The target was adenosylcobinamide kinase from Bacillota.

Target sequence: MIALVTGGARSGKSRFAEEKCRAYDRVLYIATAEITDEEMRRRVEEHRKRRPENWDTAESLPDPAEIRNYDAVLLDCVTLLLSRELYLVSQEVDEGDVEMETTRRVIARLEGWIDAARAAGTDLYCVSNEVGMGIVPMDPVSRAFRDCQGRVNQWIAKQSDAVYWLVSGIAVAIKCAD

Starting minibinder sequence: QSAAEVFGQLDPEERRRYRRLSLKVLDEALERYQATRETDEEVVRADVAEIARRHSLPPELQESVNFLMSQSMD

Structure prediction before any mutation:
Amino acid sequence: MIALVTGGARSGKSRFAEEKCRAYDRVLYIATAEITDEEMRRRVEEHRKRRPENWDTAESLPDPAEIRNYDAVLLDCVTLLLSRELYLVSQEVDEGDVEMETTRRVIARLEGWIDAARAAGTDLYCVSNEVGMGIVPMDPVSRAFRDCQGRVNQWIAKQSDAVYWLVSGIAVAIKCAD
Amino acid sequence: QSAAEVFGQLDPEERRRYRRLSLKVLDEALERYQATRETDEEVVRADVAEIARRHSLPPELQESVNFLMSQSMD
Repeated sequence: MIALVTGGARSGKSRFAEEKCRAYDRVLYIATAEITDEEMRRRVEEHRKRRPENWDTAESLPDPAEIRNYDAVLLDCVTLLLSRELYLVSQEVDEGDVEMETTRRVIARLEGWIDAARAAGTDLYCVSNEVGMGIVPMDPVSRAFRDCQGRVNQWIAKQSDAVYWLVSGIAVAIKCAD
Repeated sequence: QSAAEVFGQLDPEERRRYRRLSLKVLDEALERYQATRETDEEVVRADVAEIARRHSLPPELQESVNFLMSQSMD
């Protein structure tokens, strides 16, 4: 089962996704962050303790093959993947092609994990953000990000069996598995 | 001066350069947020300012990064 968990700022989307994943024995949390600074390490450890001790944490992006070892995988969040690819692509292509190529690369990464999860019977929870639901500044960085996030979210939702929209800490199922 | 006004005043090469710097600052700030799950927006803004200073991103262009960080916070 593939689920998208999305919402605006301060919506409770991460907490909801974490609560869903607490029902599983073997969980992989994809953090996607490498900590090299000792000061940051202390802050990271404080927040890490809020997650169940039986969860594994992937500090770098896992190979799709690793997903089969788990009952559930929690990707929190898709937005970091997007940000990273948007930066990398911006160095490689002309301004006019950045959004399309960024979207393609993020989708390719997610597709690898989704395919692995389906093949293994692993449940995958993808946490994302609804950037464009408010007033978006007119600058090209904010608008490119909003557009890419929207395109990626639409693709994930199409692949997903369930989509949860978090509004004021309350989950609304806007797509159901059955 | 807004980030949109600053970008509008730049020539194409400068616009590409500052776009890339803004995206770099955003990527580092999001990585720090992902790792720490910081709930205090003032601390997140301070992190953005520190990272932006390190990459020499003009203060006006931090507006875009701060907006996107605020939209990404749980």

All structures and effects on binding described here were computed, and none was measured.

## Mutant 1

The binder mutations A35->R, T39->I, E41->D and L68->A together left the score essentially unchanged. In helix 2, A35 had touched target I35, whereas arginine also reached A33, E34, M40 and V44 and hydrogen-bonded to the E34 backbone. Binder D41 formed a salt bridge with target R10, and I39 retained the backbone hydrogen bond to that residue. Shortening binder L68 preserved its contact with target F145 but not S142. Gains and losses may have cancelled, and the starting design remained the parent.

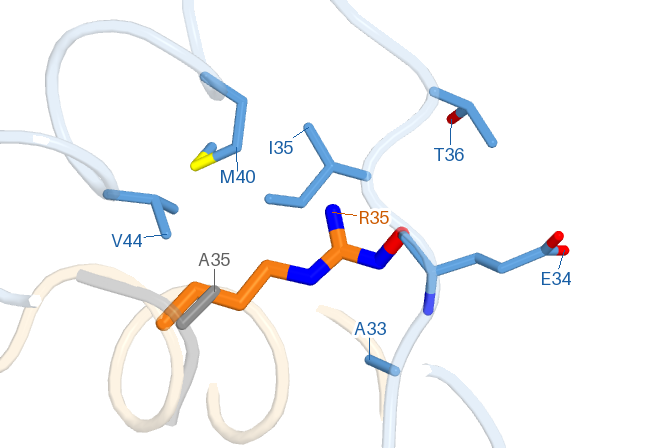
Binder mutation A35->R near target A33, E34, I35, M40 and V44, with the old side chain in gray, the new one in orange and target residues in blue. Here and below, any dashes link polar atoms that lie close in one sampled model; the text goes by what most predictions agree on, which may be fewer bonds.

## Mutant 2

D74->S, at the binder's C-terminus, made no appreciable difference to the score. The aspartate had lain against target G12 and S14, hydrogen-bonding to the backbone from R10 to S14. Serine kept only the main-chain bonds to S11 and G12, suggesting that the aspartate's additional contacts contributed little. The parent was retained.

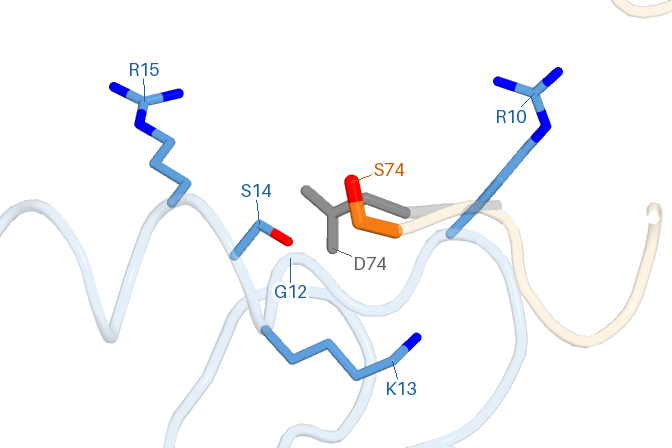
Binder mutation D74->S beside target R10, G12, K13, S14 and R15.

## Mutant 3

With D27->L in binder helix 2, the modelled interface improved. Aspartate had formed a salt bridge with target R84, whereas leucine rested against S83, R84 and Y87. An aromatic ring and the aliphatic stem of an arginine offer nonpolar surface, and covering it was probably worth more than the ion pair, particularly as binder E31 still paired with R84. This mutant became the parent.

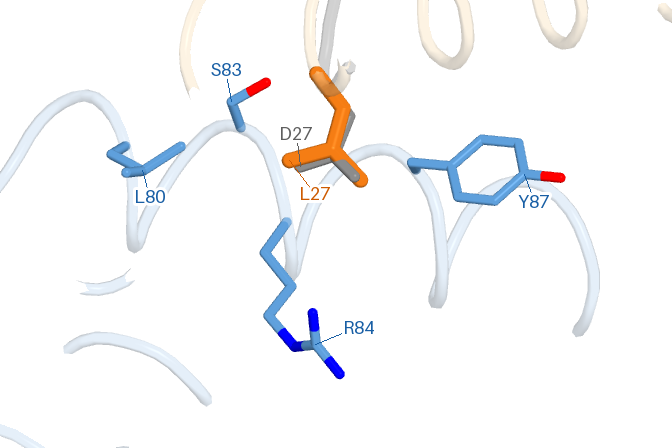
Binder mutation D27->L among target L80, S83, R84 and Y87.

## Mutant 4

The combination of A3->R, F7->K, R16->K and R20->Q was inferior by the score. In binder helix 1, A3 had touched target D139, and F7 had covered D139, P140 and V141. Neither basic replacement made a stable contact, despite the acidic D139, and binder A4 also left the surface. In helix 2, K16 only grazed the target, while Q20 held target S90 but not Q91. Detachment of helix 1 was a plausible cause, and the mutations were discarded.

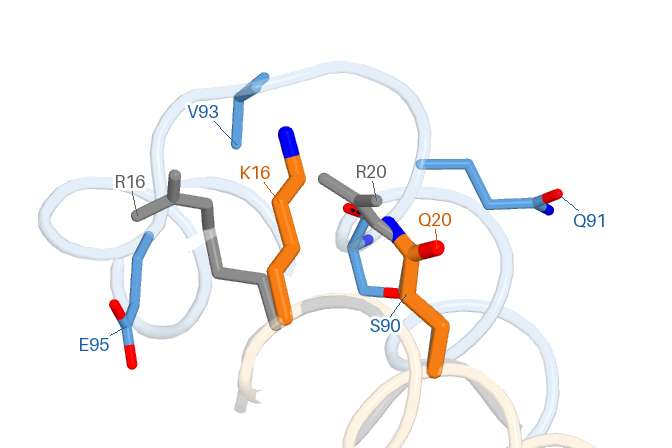
Binder mutations R20->Q and R16->K near target S90, Q91, V93 and E95.

## Mutant 5

F67->Y, in binder helix 4, scored on a par with the parent. Tyrosine preserved the phenylalanine's packing against target V136, P137 and S142, although not V131. The site apparently accommodated the added hydroxyl without benefiting from it, and F67 was kept.

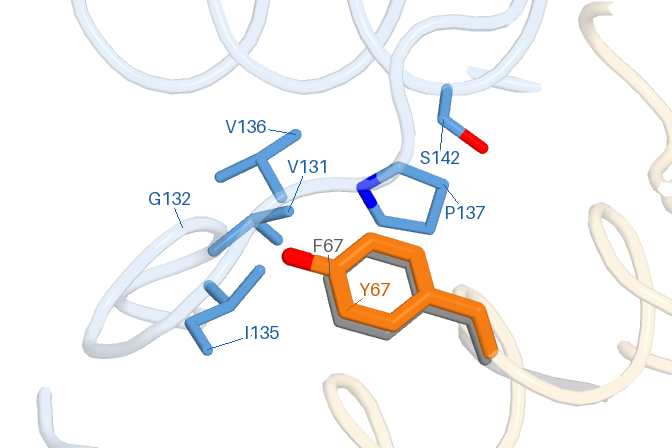
Binder mutation F67->Y beside target V131, V136, P137 and S142.

## Mutant 6

When R19->E, K24->R, L27->I and R37->V were combined, the modelled interface deteriorated sharply. Binder loop residue R37 had hydrogen-bonded to target S14 and Y29 and formed a salt bridge with D76. Valine could do neither and lay against E46, H47 and R50. In helix 2, E19 placed a negative charge beside target E95, while R24 and I27 kept their predecessors' partners. The lost polar network and the new repulsion were the likeliest causes, though they were not separated. The parent stood.

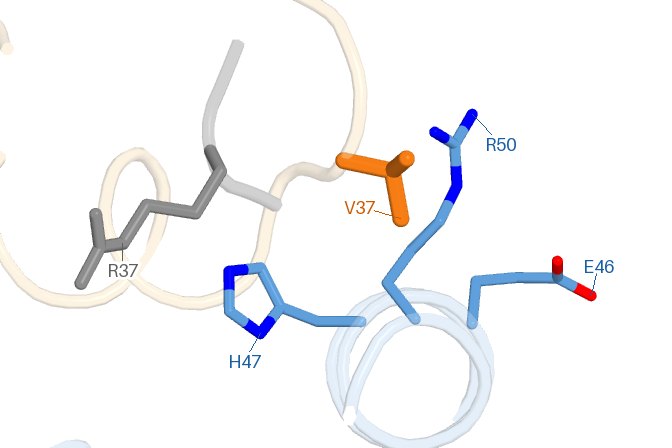
Binder mutation R37->V near target E46, H47 and R50, with the old binder superposed on the new pose.

## Mutant 7

A mutant carrying K24->M, E31->H, L68->S and S70->W was markedly inferior by the score and was dropped. Histidine at binder position 31 still touched target L80 but gave up A33 and the salt bridge to R84. In helix 4, S68 lost target S142, and binder S64 no longer hydrogen-bonded to target D139. M24 stayed on target Y87, and W70, like serine, scarcely reached A9. Since alanine had been tolerated at position 68 in mutant 1, the lost salt bridge was a more plausible cause than reduced bulk there.

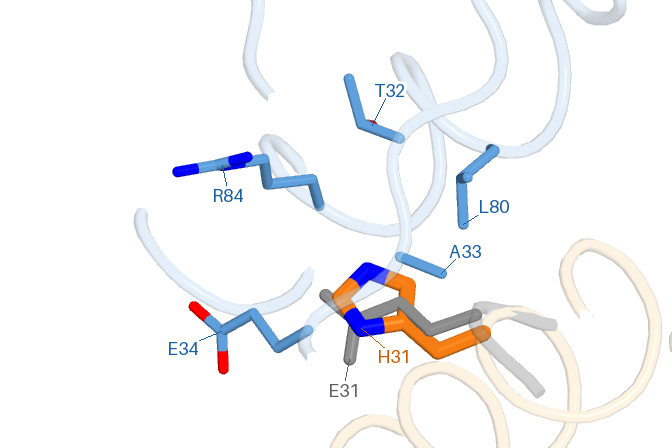
Binder mutation E31->H near target A33, E34, L80 and R84.

## Mutant 8

The single mutation S22->R in binder helix 2 caused a large deterioration of the modelled interface. Arginine maintained the serine's contact with target V141 and added a salt bridge to D139. However, binder A3 and A4 lost their hold on the target's M138–D139 segment. The long side chain may have crowded helix 1 away, at a cost the ion pair could not repay. Serine was retained.

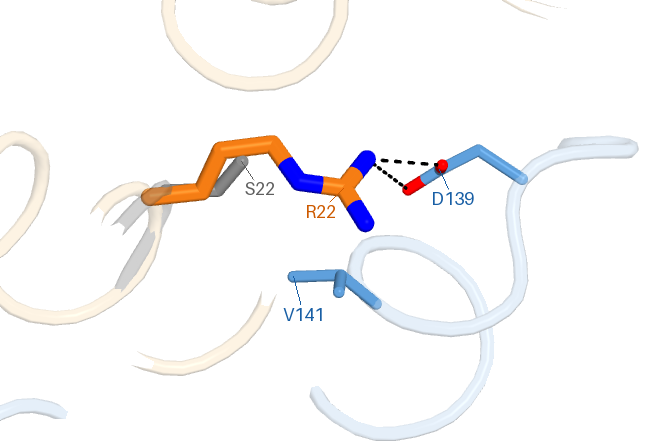
Binder mutation S22->R beside target D139 and V141.

## Mutant 9

F7->A, L30->S, R32->Y and D47->A jointly gave a design far inferior to the parent by the score. Binder A7 only brushed target P140, where the ring had spanned D139 to V141, and binder S22 lost target V141. A47, in helix 3, forfeited a salt bridge with target R43. Conversely, Y32 removed a positive charge from beside R43, and S30 hydrogen-bonded to target S83. The lost packing and ion pair presumably outweighed these gains, and none of the mutations was kept.

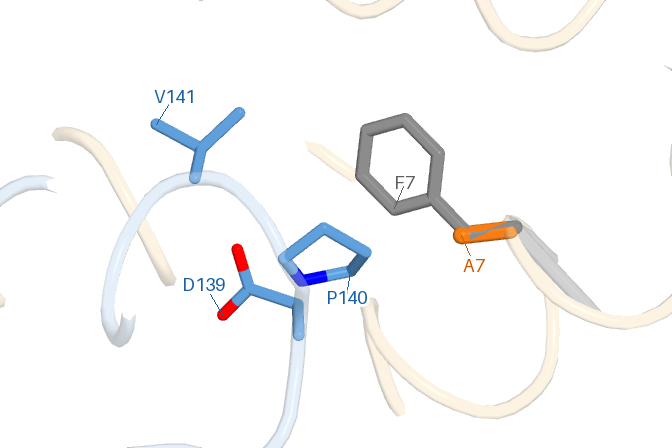
Binder mutation F7->A next to target D139, P140 and V141.

## Mutant 10

D74->S, now on the parent containing L27, left the score about level. The aspartate's hydrogen bonds to the target backbone from S11 to R15 gave way to marginal contacts, while binder M73 settled against target R10. As in mutant 2, the terminal side chain appeared to matter little. The parent was unchanged.

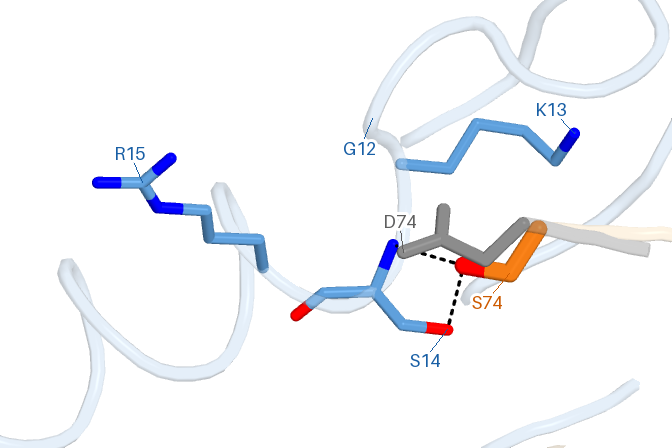
Binder mutation D74->S alongside target G12, K13, S14 and R15.

## Mutant 11

The modelled interface deteriorated with A4->G, R20->N, L30->Q and L68->Y. Glycine, which also tends to destabilize helices, surrendered most of binder A4's contact with target M138 and D139. N20 bonded to target S90 but no longer reached Q91, and Q30 bonded to S83. Y68 added target V131 and a hydrogen bond to the S142 backbone, while neighbouring binder F67 lost S142. The contacts did not single out a cause, and the set was rejected.

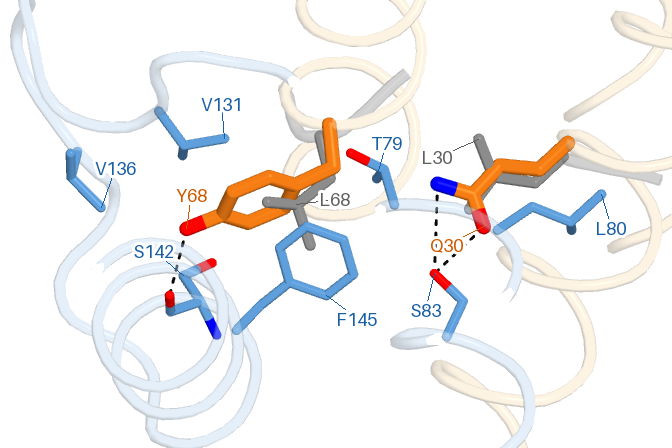
Binder mutations L68->Y and L30->Q near target L80, S83, V131, S142 and F145.

## Mutant 12

Together, F7->Y, R20->N, F67->V and Q71->E were neutral by the score. Binder Y7 still covered target D139 and P140, and N20 hydrogen-bonded to S90. In helix 4, V67 held only target P137, and E71 loosened from V131. New hydrogen bonds from binder R16 to the backbone of target S90, Q91 and V93 may have compensated. The parent was kept.

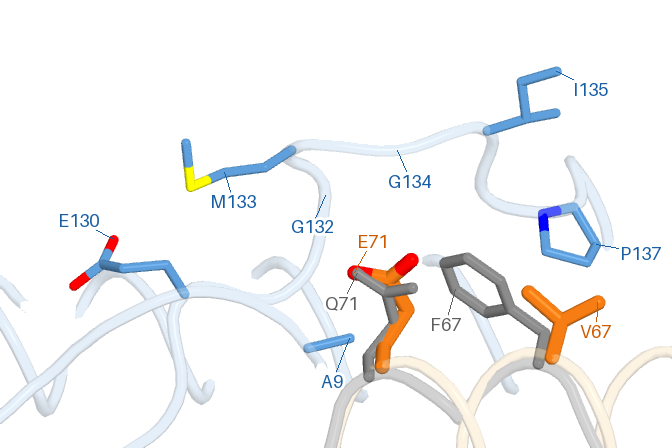
Binder mutations Q71->E and F67->V near target A9, E130, M133, G134 and P137.

## Mutant 13

The mutant with R19->F, T39->D, M73->F and D74->S was superior by the score. In binder helix 2, R19 had touched target E95 and V141, and phenylalanine extended this to S90, V98 and P140, a largely nonpolar patch suited to a ring. Binder R15 now formed a salt bridge with target E95. Loop residues D39 and F73 kept their backbone bonds to target R10, and both now packed against it, with D39 adding a salt bridge. S74 made main-chain bonds to target S11, G12 and K13.

Because D74->S alone had been neutral, the gain probably came from the other mutations, whose shares were unresolved. All four were carried forward in the new parent.

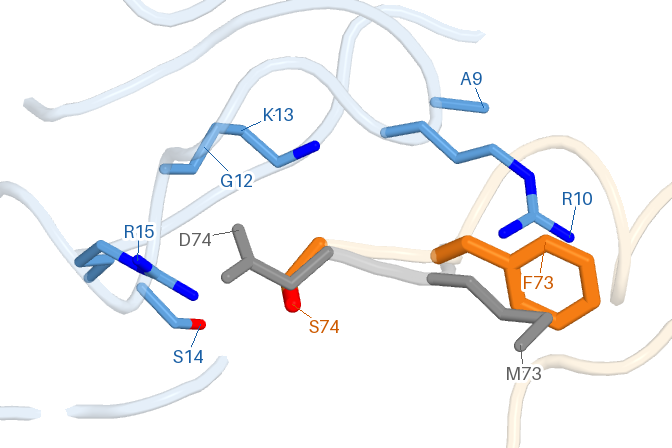
Binder mutations D74->S and M73->F beside target A9, R10, G12, K13 and S14.

## Mutant 14

S72->T, at the end of binder helix 4, had a negligible effect on the score. Both side chains lay at the fringe of target T79 and N129, so the added methyl group apparently found little to pack against. It was not adopted.

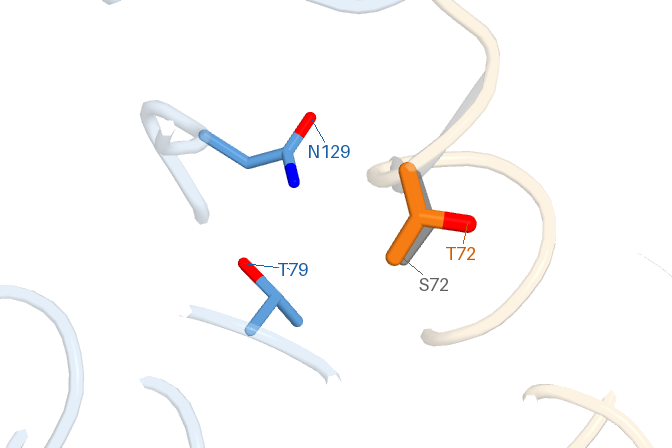
Binder mutation S72->T near target T79 and N129.

## Mutant 15

With F7->D, F19->I, L26->V and F67->I, the modelled interface deteriorated severely. Binder D7 retained only target P140, I19 lost S90, E95 and V98, and I67 made no lasting contact. V26 remained on target F145. The simultaneous removal of the aromatic rings around the target's V136–S142 segment probably stripped away too much packing, and the parent was retained.

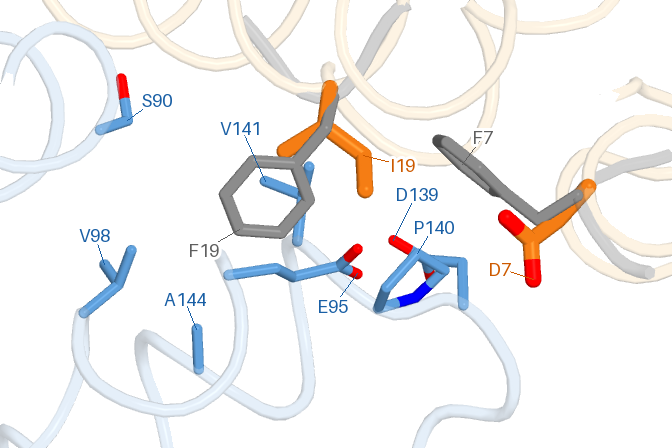
Binder mutations F19->I and F7->D near target E95, V98, D139, P140 and V141.

## Mutant 16

On its own, F7->V in binder helix 1 was inferior by the score. Valine touched target P140 but not D139 or V141, and binder R15 lost its contacts with target E95 and P140. Hydrophobicity alone thus seemed insufficient without the reach of a ring, consistent with the tolerance of tyrosine in mutant 12. F7 was kept.

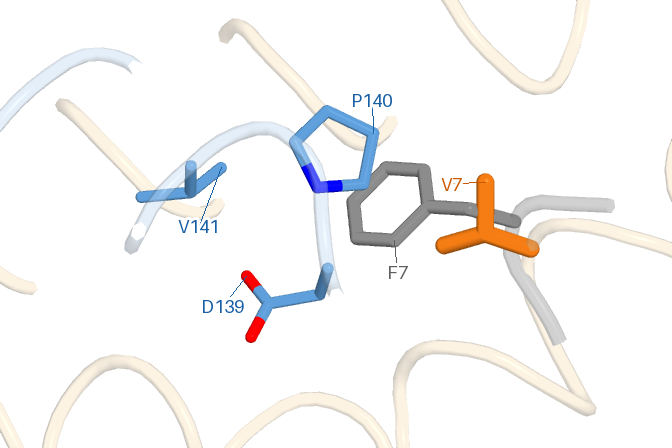
Binder mutation F7->V beside target D139, P140 and V141.

## Final design

Mutant 13 was the best design overall. It carried R19->F, D27->L, T39->D, M73->F and D74->S, was far superior to the starting design by the score, and had a confidently predicted interface.

Final sequence: QSAAEVFGQLDPEERRRYFRLSLKVLLEALERYQATREDDEEVVRADVAEIARRHSLPPELQESVNFLMSQSFS

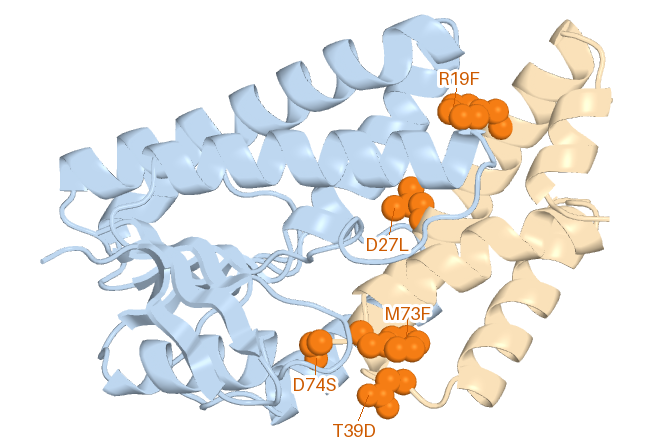
The whole final complex, with the target in pale blue, the binder in pale orange and side chains that differ from the start as orange spheres.

## What the predictions favored

The predictions favored nonpolar coverage of two target surfaces. Around target D139–V141, this meant an aromatic ring at binder position 7 and a small residue at 22, accompanied by F19, alanines at 3 and 4, and F67 and L68 on the adjoining surface. On the target helix bearing S83, R84 and Y87, leucine was preferred to aspartate at binder position 27. The best design also paired binder E31 with target R84, binder R37 with target D76, and binder D39 and F73 with target R10, although these were varied only in combinations. Binder positions 72 and 74 tolerated the small polar residues tried, and 67 accepted tyrosine.

The predictions most directly disfavored arginine at position 22, despite its salt bridge, and valine at 7. Mutants with smaller or charged residues at 7, an acid at 19 beside target E95, or no charge at 31 or 37 also fared poorly, so these were changes to avoid, on less direct evidence.